# Reading the interface between a minibinder and a DOMON-like domain

The target was a DOMON-like domain-containing protein, represented by a sequence that may cover just one of its domains. Its binding site lay across a face of β-strands and the adjoining loops, where hydrophobic and aromatic side chains sat among polar and charged ones.

Target sequence: MASYELSAFDRFHAVSVVGAIEQQAPHTLNVGFWIRDPNQLIVWPQEVAAHPRQDFLWEETCFEIFVGVHDEDYYREINLSPSQAWQSYQFEEYRYPESMPPLAAYDIELNHLKRTHYGLNVSLDLGQFMQQHRLKWANLYLGLTAVLKTKEGMQYYAMQHSGKSADFHNKRDWLHQF

Starting minibinder, 78 residues: MSEKEELLAVLLVKIVSNPKEKIDMVEKAIKFIEQHPKANTIEAADKILDSLYEDGDDEFDEEILEFMLRVIENYKKK

Predicted starting complex, target first:
Amino acid sequence: MASYELSAFDRFHAVSVVGAIEQQAPHTLNVGFWIRDPNQLIVWPQEVAAHPRQDFLWEETCFEIFVGVHDEDYYREINLSPSQAWQSYQFEEYRYPESMPPLAAYDIELNHLKRTHYGLNVSLDLGQFMQQHRLKWANLYLGLTAVLKTKEGMQYYAMQHSGKSADFHNKRDWLHQF
Amino acid sequence: MSEKEELLAVLLVKIVSNPKEKIDMVEKAIKFIEQHPKANTIEAADKILDSLYEDGDDEFDEEILEFMLRVIENYKKK
């Protein structure tokens, strides 16, 4: 298990975000996001009754997980809403295919998505994805990001921002190794 | 050095920084871990946070959270 302080691209410091990653045998990925927002700047989306798949979750406050594969170009993006909606997308390489919304992935399953007092906890089953591609944990690396809709505008949080613009798909910024 | 000694060393460093709050935090973390040995680290940290910051306190210290995650992880490697 490891934890990461996420930082805003624009050097916005009014909100603190910590992400934590835990692998659980054989193919379960547990992730927690905790937010400190003392001035109540975040706009939270309305909760829904179930965990529907929904596109365009990044237009509101949204937490994201990127699952990269060492020495390969393909990856998965998982979007997690405090509303309890979620989506998984598949890419063959950097932002490709360019369809909008991106192509949905069905080889990652949601075990749990729980809105907590300080944030969001998720448990994902990566089994189908890992088995179909003959992957072990050591083949994977992970990025954590968040889109925070604030009263002062949108803020883009990541483990690292190595580019000249906020770009969550920059694999150099997916720092977690298994 | 035993796993408990390593845990105590990490806890002592954090206690020196903010001793009163961190003593209470350590006691609650150890008690929770002993009562729920199979809880995943994230669930454990979340529950301990709720206990430390009393029913809906919107503020917490990120360093304390990261410390709690580290304590729980090290205890579970036992």
């Amino acid at each position: 298990m490891a934890s990461y302080e996420l930082s805003a691209f624009d050097r916005f410091h009014a909100v603190s975000v910590v992400g934590a990653i835990e692998q659980q045998a054989p193919h379960t990925l547990n992730v927690g996001f905790w937010i400190r927002d003392p001035n109540q700047l975040i706009v939270w989306p309305q909760e829904v009754a179930a965990h529907p798949r929904q596109d365009f979750l990044w237009e509101e406050t949204c937490f994201e997980i990127f699952v990269g594969v060492h020495d390969e170009d393909y990856y998965r993006e998982i979007n997690l809403s405090p509303s309890q909606a979620w989506q998984s997308y598949q890419f063959e390489e950097y932002r490709y295919p360019e369809s909008m919304p991106p192509l949905a992935a069905y080889d990652i399953e949601l075990n749990h998505l729980k809105r907590t007092h300080y944030g969001l906890n998720v448990s994902l089953d990566l089994g189908q994805f890992m088995q179909q591609h003959r992957l072990k944990w050591a083949n994977l690396y992970l990025g954590l990001t968040a889109v925070l809709k604030t009263k002062e505008g949108m803020q883009y949080y990541a483990m690292q921002h190595s580019g000249k613009s906020a770009d969550f798909h920059n694999k150099r910024d997916w720092l977690h190794q298994f | 050095m035993s796993e408990k000694e390593e845990l105590l060393a990490v806890l002592l460093v954090k206690i020196v920084s903010n001793p009163k709050e961190k003593i209470d935090m350590v006691e609650k973390a150890i008690k929770f871990i002993e009562q729920h040995p199979k809880a995943n680290t994230i669930e454990a940290a979340d529950k301990i946070l709720d206990s430390l910051y009393e029913d809906g306190d919107d503020e917490f210290d990120e360093e304390i959270l990261e410390f709690m995650l580290r304590v729980i992880e090290n205890y579970k490697k036992k």

The binder met this site with its third and fourth helices and the loop between them. A script made each design by changing the best sequence so far, called the parent. All structures and binding outcomes described here came from a structure prediction model, and none was measured.

## Contacts around target W34

Design 1 combined I42F and F60T. In helix 3, binder I42 had rested against target A20, N30, V31, G32, W34 and N121. In the loop, binder F60 had touched target W34, I35, R36 and Y118, with a backbone hydrogen bond to R36. The design scored far below the parent, and the model could not place it reliably. Phenylalanine may have crowded one site while threonine underfilled the other, but their effects could not be separated.

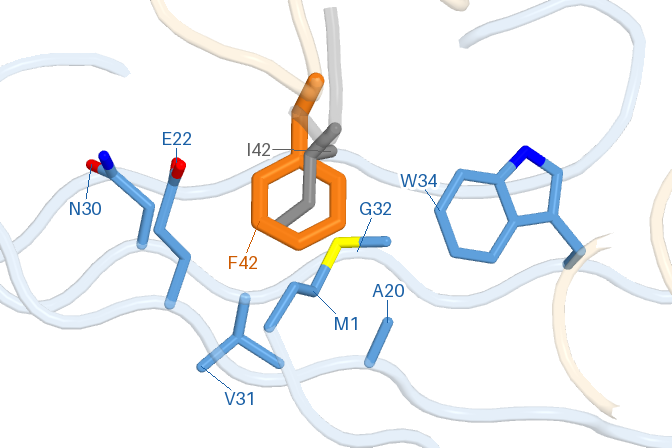
I42F is shown near target A20, N30, G32 and W34, with the old side chain gray, the new one orange and target residues blue. Here and below, any dashes link polar atoms that lie close in one sampled model; the description keeps to bonds found in a majority of the models.

Design 2 made two changes in helix 4, L65D and E66A. The leucine had contacted target V18 and W34, while the glutamate lay near the similarly charged target E5. Predicted binding was much weaker, with no dependable arrangement of the complex. Burying a carboxylate against a hydrophobic surface is costly, which made L65D the likelier cause, though it was not tested alone.

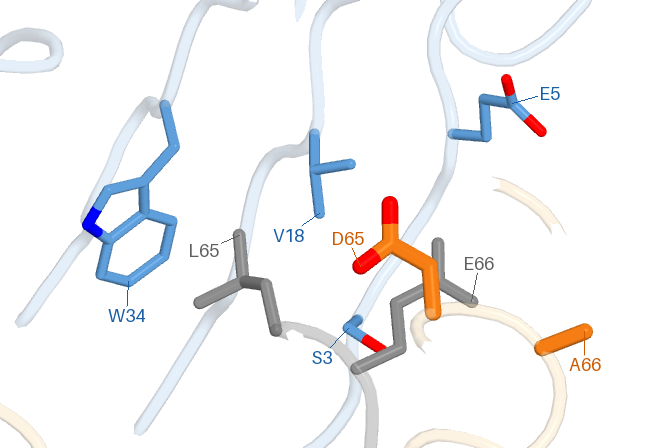
L65D and E66A are overlaid on the parent's pose beside target S3, E5, V18 and W34.

Design 3 paired N40I with F60M. Binder N40, in the loop before helix 3, had only grazed target E22 and N30, whereas F60 lay against target W34, I35, R36 and Y118. The calculation strongly disfavored the pair and left the binder's position uncertain. Losing either the polar loop residue or the aromatic ring could have contributed.

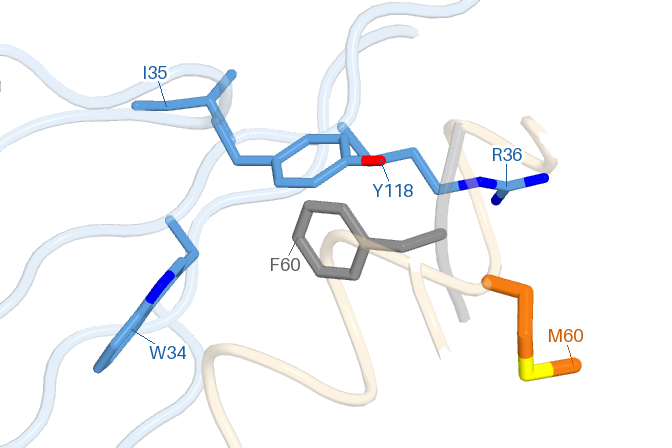
F60M is superimposed on the parent's pose with target W34, I35, R36 and Y118.

Design 4 introduced E59I, replacing a loop glutamate that formed a salt bridge with target R36 and touched target P38. It scored about level with the parent, which was retained. The isoleucine merely brushed target Y118, and binder D58 switched its hydrogen bond from target H117 to Y118. The salt bridge appeared dispensable, perhaps because binder E62 also paired with target R36.

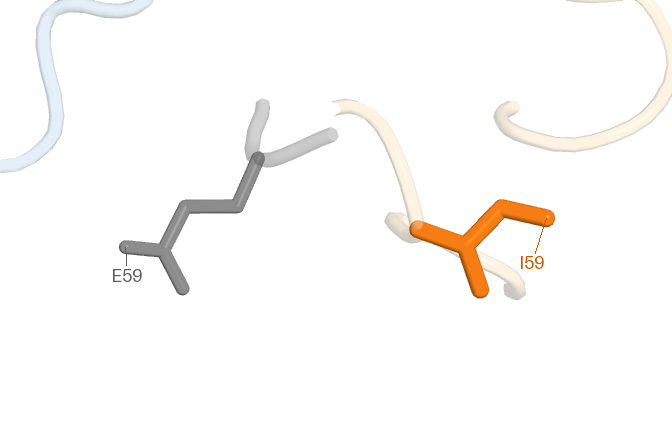
E59I is shown with the parent overlaid on the new pose and no target residue near enough to draw.

Design 5 carried L65F, exchanging the leucine against target V18 and W34 for an aromatic residue. By the model, it was far less likely to bind. The phenylalanine still touched W34 but lost V18. Elsewhere, binder Y53 gained contact with target Y118, and binder D58 lost its hydrogen bond to target H117. Hydrophobicity alone seemed insufficient, since a flat ring probably could not fit both neighbors as the branched leucine had.

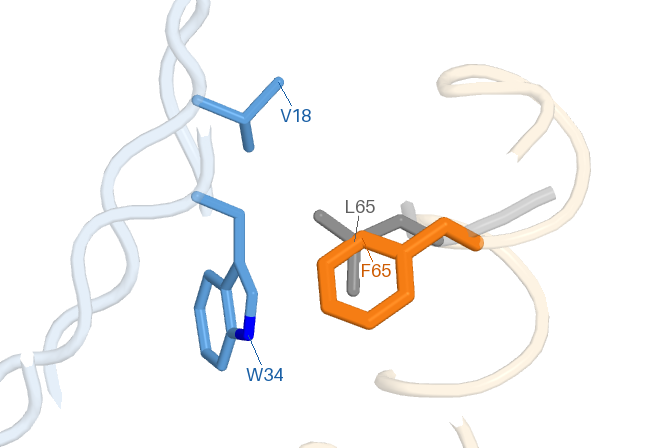
L65F appears beside target V18 and W34.

## Helix 3 and the connecting loop

Design 6 made the change D46S in helix 3, where the aspartate had hydrogen-bonded to target W34 and leaned on target T116. Predicted binding was stronger, and this design became the parent. Serine kept both contacts and added a hydrogen bond to target N121. Binder D50 now touched target H117 and hydrogen-bonded to its backbone, and binder I42 reached target M1. Meanwhile, binder D58 lost its bond to target H117, and binder E59 left target P38. A small, neutral hydroxyl plausibly suited this spot because it costs less to remove from water than a carboxylate.

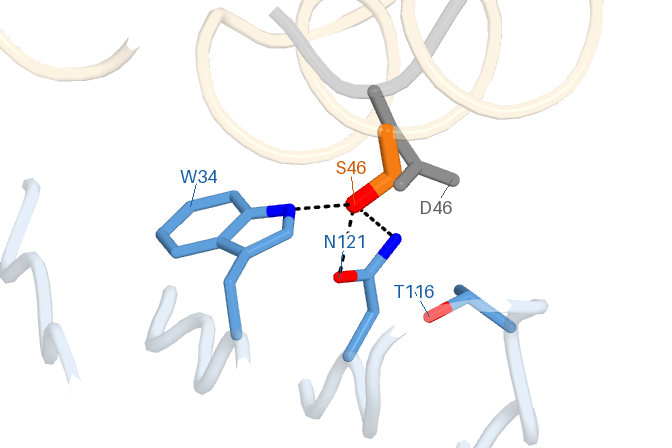
D46S is shown with target W34, T116 and N121.

Design 7 added D58E, lengthening a loop residue that now made a backbone hydrogen bond to target Y118. Predicted binding was essentially unchanged, and the change was not kept. The glutamate made only glancing contact with Y118, suggesting that the hydrogen bond had contributed little.

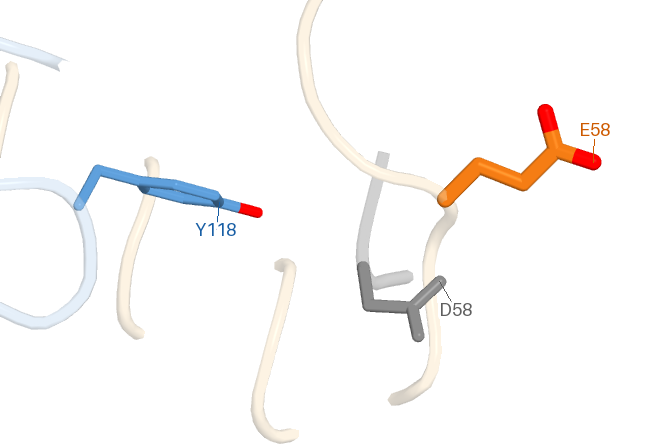
D58E appears next to target Y118.

Design 8 tested F60I alone, replacing the ring that lay against target W34, I35, R36 and Y118. The change was predicted to destabilize the complex greatly. Isoleucine held no consistent contact with the target, binder D58 lost its backbone bond to target Y118, and binder E62 lost contact with target E5. A shorter side chain that branches near the backbone probably could not span the same patch.

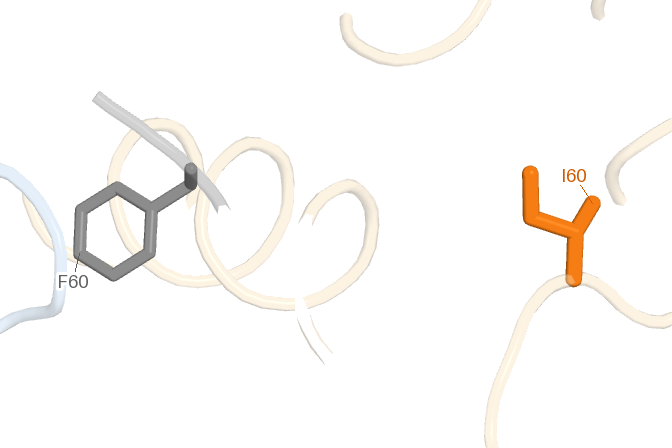
F60I is shown with the parent laid onto the new pose, without any target residue in drawing range.

Design 9 placed F60M against the same patch, this time without N40I. It scored below the parent. Methionine still touched target W34, I35, R36 and Y118, but the backbone hydrogen bond to R36 disappeared. Binder D58, E62 and L69 also lost interactions with target Y118, S16 and W34, respectively. The penalty was smaller than for isoleucine, perhaps because a long, flexible chain could supply the ring's reach, though not its broad face.

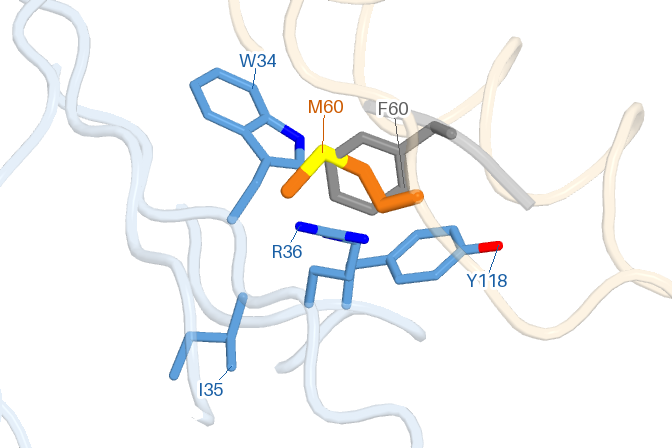
F60M is drawn among target W34, I35, R36 and Y118.

## Acidic residues at the rim

Design 10 introduced E66M in helix 4, removing a negative charge close to target E5. The calculation had no real preference, so the parent stayed. Methionine settled against target S3, while binder I42 lost contact with target M1. Any repulsion between the glutamates was presumably mild, or its relief was offset elsewhere.

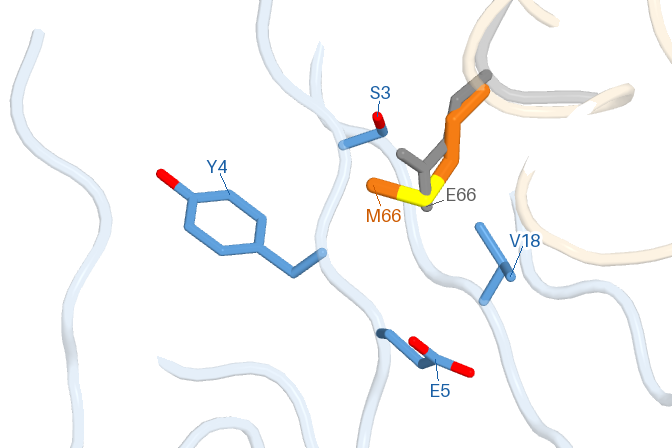
E66M is shown near target S3, Y4, E5 and V18.

Design 11 reversed a charge in helix 3 with E43R, at a position that had only skimmed target N121. Predicted binding was far weaker. Arginine skimmed the same residue, and the one contact lost was between binder S46 and target T116. These small differences did not explain so large an effect.

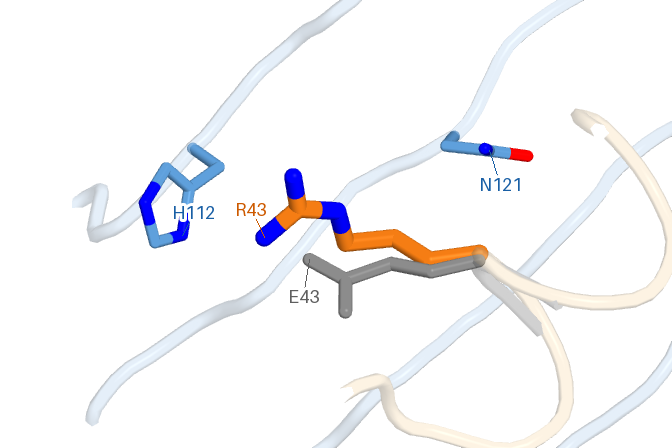
E43R appears with target H112 and N121.

## The hydrophobic face and its polar neighbors

Design 12 combined D50Q and F60L. In helix 3, binder D50 had touched target H117 and hydrogen-bonded to its backbone, while binder F60 covered the patch around target W34 and Y118. The design was much less likely to bind, by the model, and had no well-defined placement. Glutamine may have disturbed the short hydrogen-bonding link, leucine may have covered too little surface, or both.

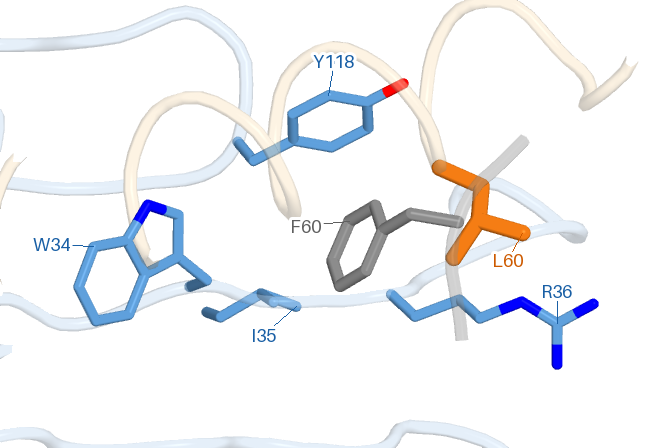
F60L is overlaid on the parent's pose near target W34, I35, R36 and Y118.

Design 13 altered the same positions with D50H and F60W, putting larger side chains opposite target H117 and the W34 patch. It scored far below the parent, and its contacts could not be read with confidence. Tryptophan preserved aromatic character but may have been too bulky, although the histidine could equally have been responsible.

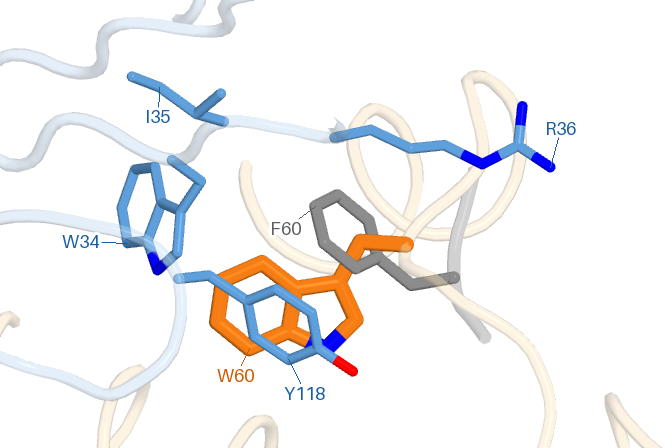
F60W is laid onto the parent's pose beside target W34, I35, R36 and Y118.

Design 14 joined I42Y to E59Q. Binder I42 had nestled among target residues including A20, G32 and W34, whereas binder E59 only brushed target Y118 in this parent. The pair was heavily disfavored by the calculation, which found no reliable binding geometry. Since position 59 had tolerated isoleucine earlier, suspicion fell on the tyrosine, whose ring might not have fitted so close to the strands.

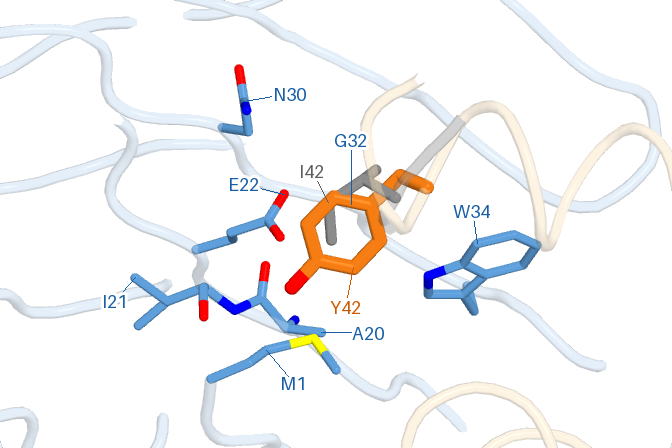
I42Y is shown among target M1, A20, I21, E22, N30, G32 and W34.

Design 15 changed helix 4 through L65Y and E73M. The leucine had touched target V18 and W34. The glutamate had rested on target M1 and hydrogen-bonded to its backbone, close to the negative charge of target E22. Together, the changes were predicted to destabilize the complex severely, leaving no trustworthy pose. The earlier L65F result suggested that a ring at position 65 fitted poorly, but a cost from E73M could not be excluded.

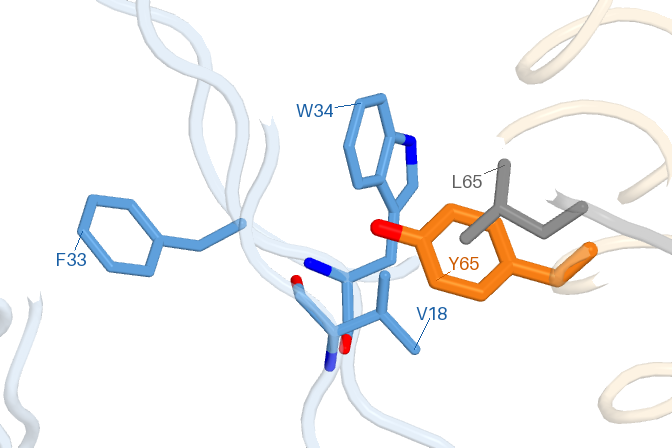
L65Y is superimposed on the parent's pose with target V18, F33 and W34.

## The helices facing target V18 and E22

Design 16 combined T41V and E73D. At the start of helix 3, binder T41 had touched target M1 and made both side-chain and backbone hydrogen bonds to target E22. Binder E73 had bonded to the backbone of target M1. The design scored above the parent, and both changes were carried forward.

Valine kept the backbone bond to target E22 and now lay against that residue. Aspartate lost the bond to target M1 but still touched it and remained near E22. Binder L49 gained contact with target W34, and binder E66 touched and hydrogen-bonded to target S3, while binder I42 and E62 lost contact with target M1 and E5, respectively. The helices may have settled more snugly, but neither change could be credited alone.

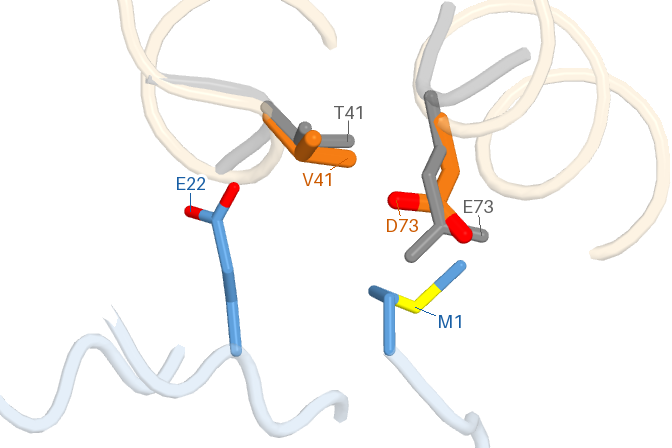
T41V and E73D are shown with target M1 and E22.

Design 17 introduced L65M, putting an unbranched hydrophobic chain where leucine met target V18 and W34. Predicted binding was much weaker, and the parent was retained. Methionine made no lasting target contact, binder S46 left target T116, and binder E59 lost its contact and salt bridge with target R36. As with phenylalanine, the likely explanation was that this site depended on leucine's particular shape.

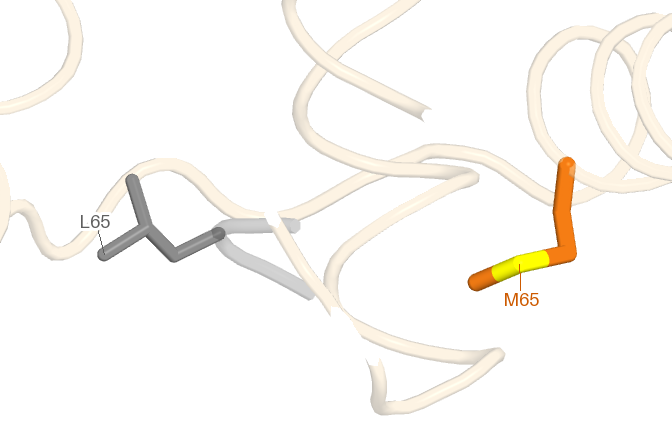
L65M is shown with the parent overlaid on the new pose and no target residue close enough to include.

## The whole interface

Design 16 was the best overall, carrying T41V, D46S and E73D. It scored far above the starting design, and its interface was predicted with confidence.

Final sequence: MSEKEELLAVLLVKIVSNPKEKIDMVEKAIKFIEQHPKANVIEAASKILDSLYEDGDDEFDEEILEFMLRVIDNYKKK

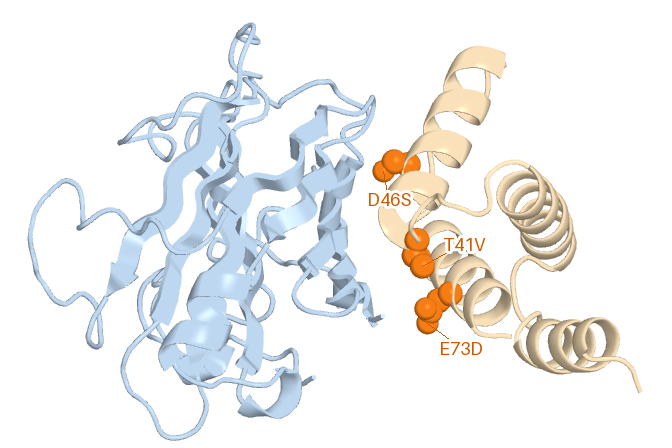
The final complex is shown with the target pale blue, the binder pale orange and the side chains changed by T41V, D46S and E73D as orange spheres.

The predictions favored a binder that surrounded target W34 with closely fitted hydrophobic side chains, supplied by I42, L49, F60, L65 and L69. Single changes gave the clearest support for phenylalanine at position 60 and leucine at 65, where even other hydrophobic residues were disfavored. Isoleucine at 42 also looked preferable to a ring, although that evidence came from paired changes. Binder L49 and L69 were never varied.

Around this core, the calculation preferred a small, neutral hydrogen-bonding residue at binder position 46, and valine at 41 together with aspartate at 73. The best model also linked binder D50 to target H117 and binder E62 to target S16 and R36, though neither was tested in isolation. Binder positions 58, 59 and 66 each tolerated the one substitution tried there alone. For stronger predicted binding, the changes to avoid were reshaping F60 or L65, placing arginine at 43 and, less certainly, enlarging I42 or putting a charge into the hydrophobic core.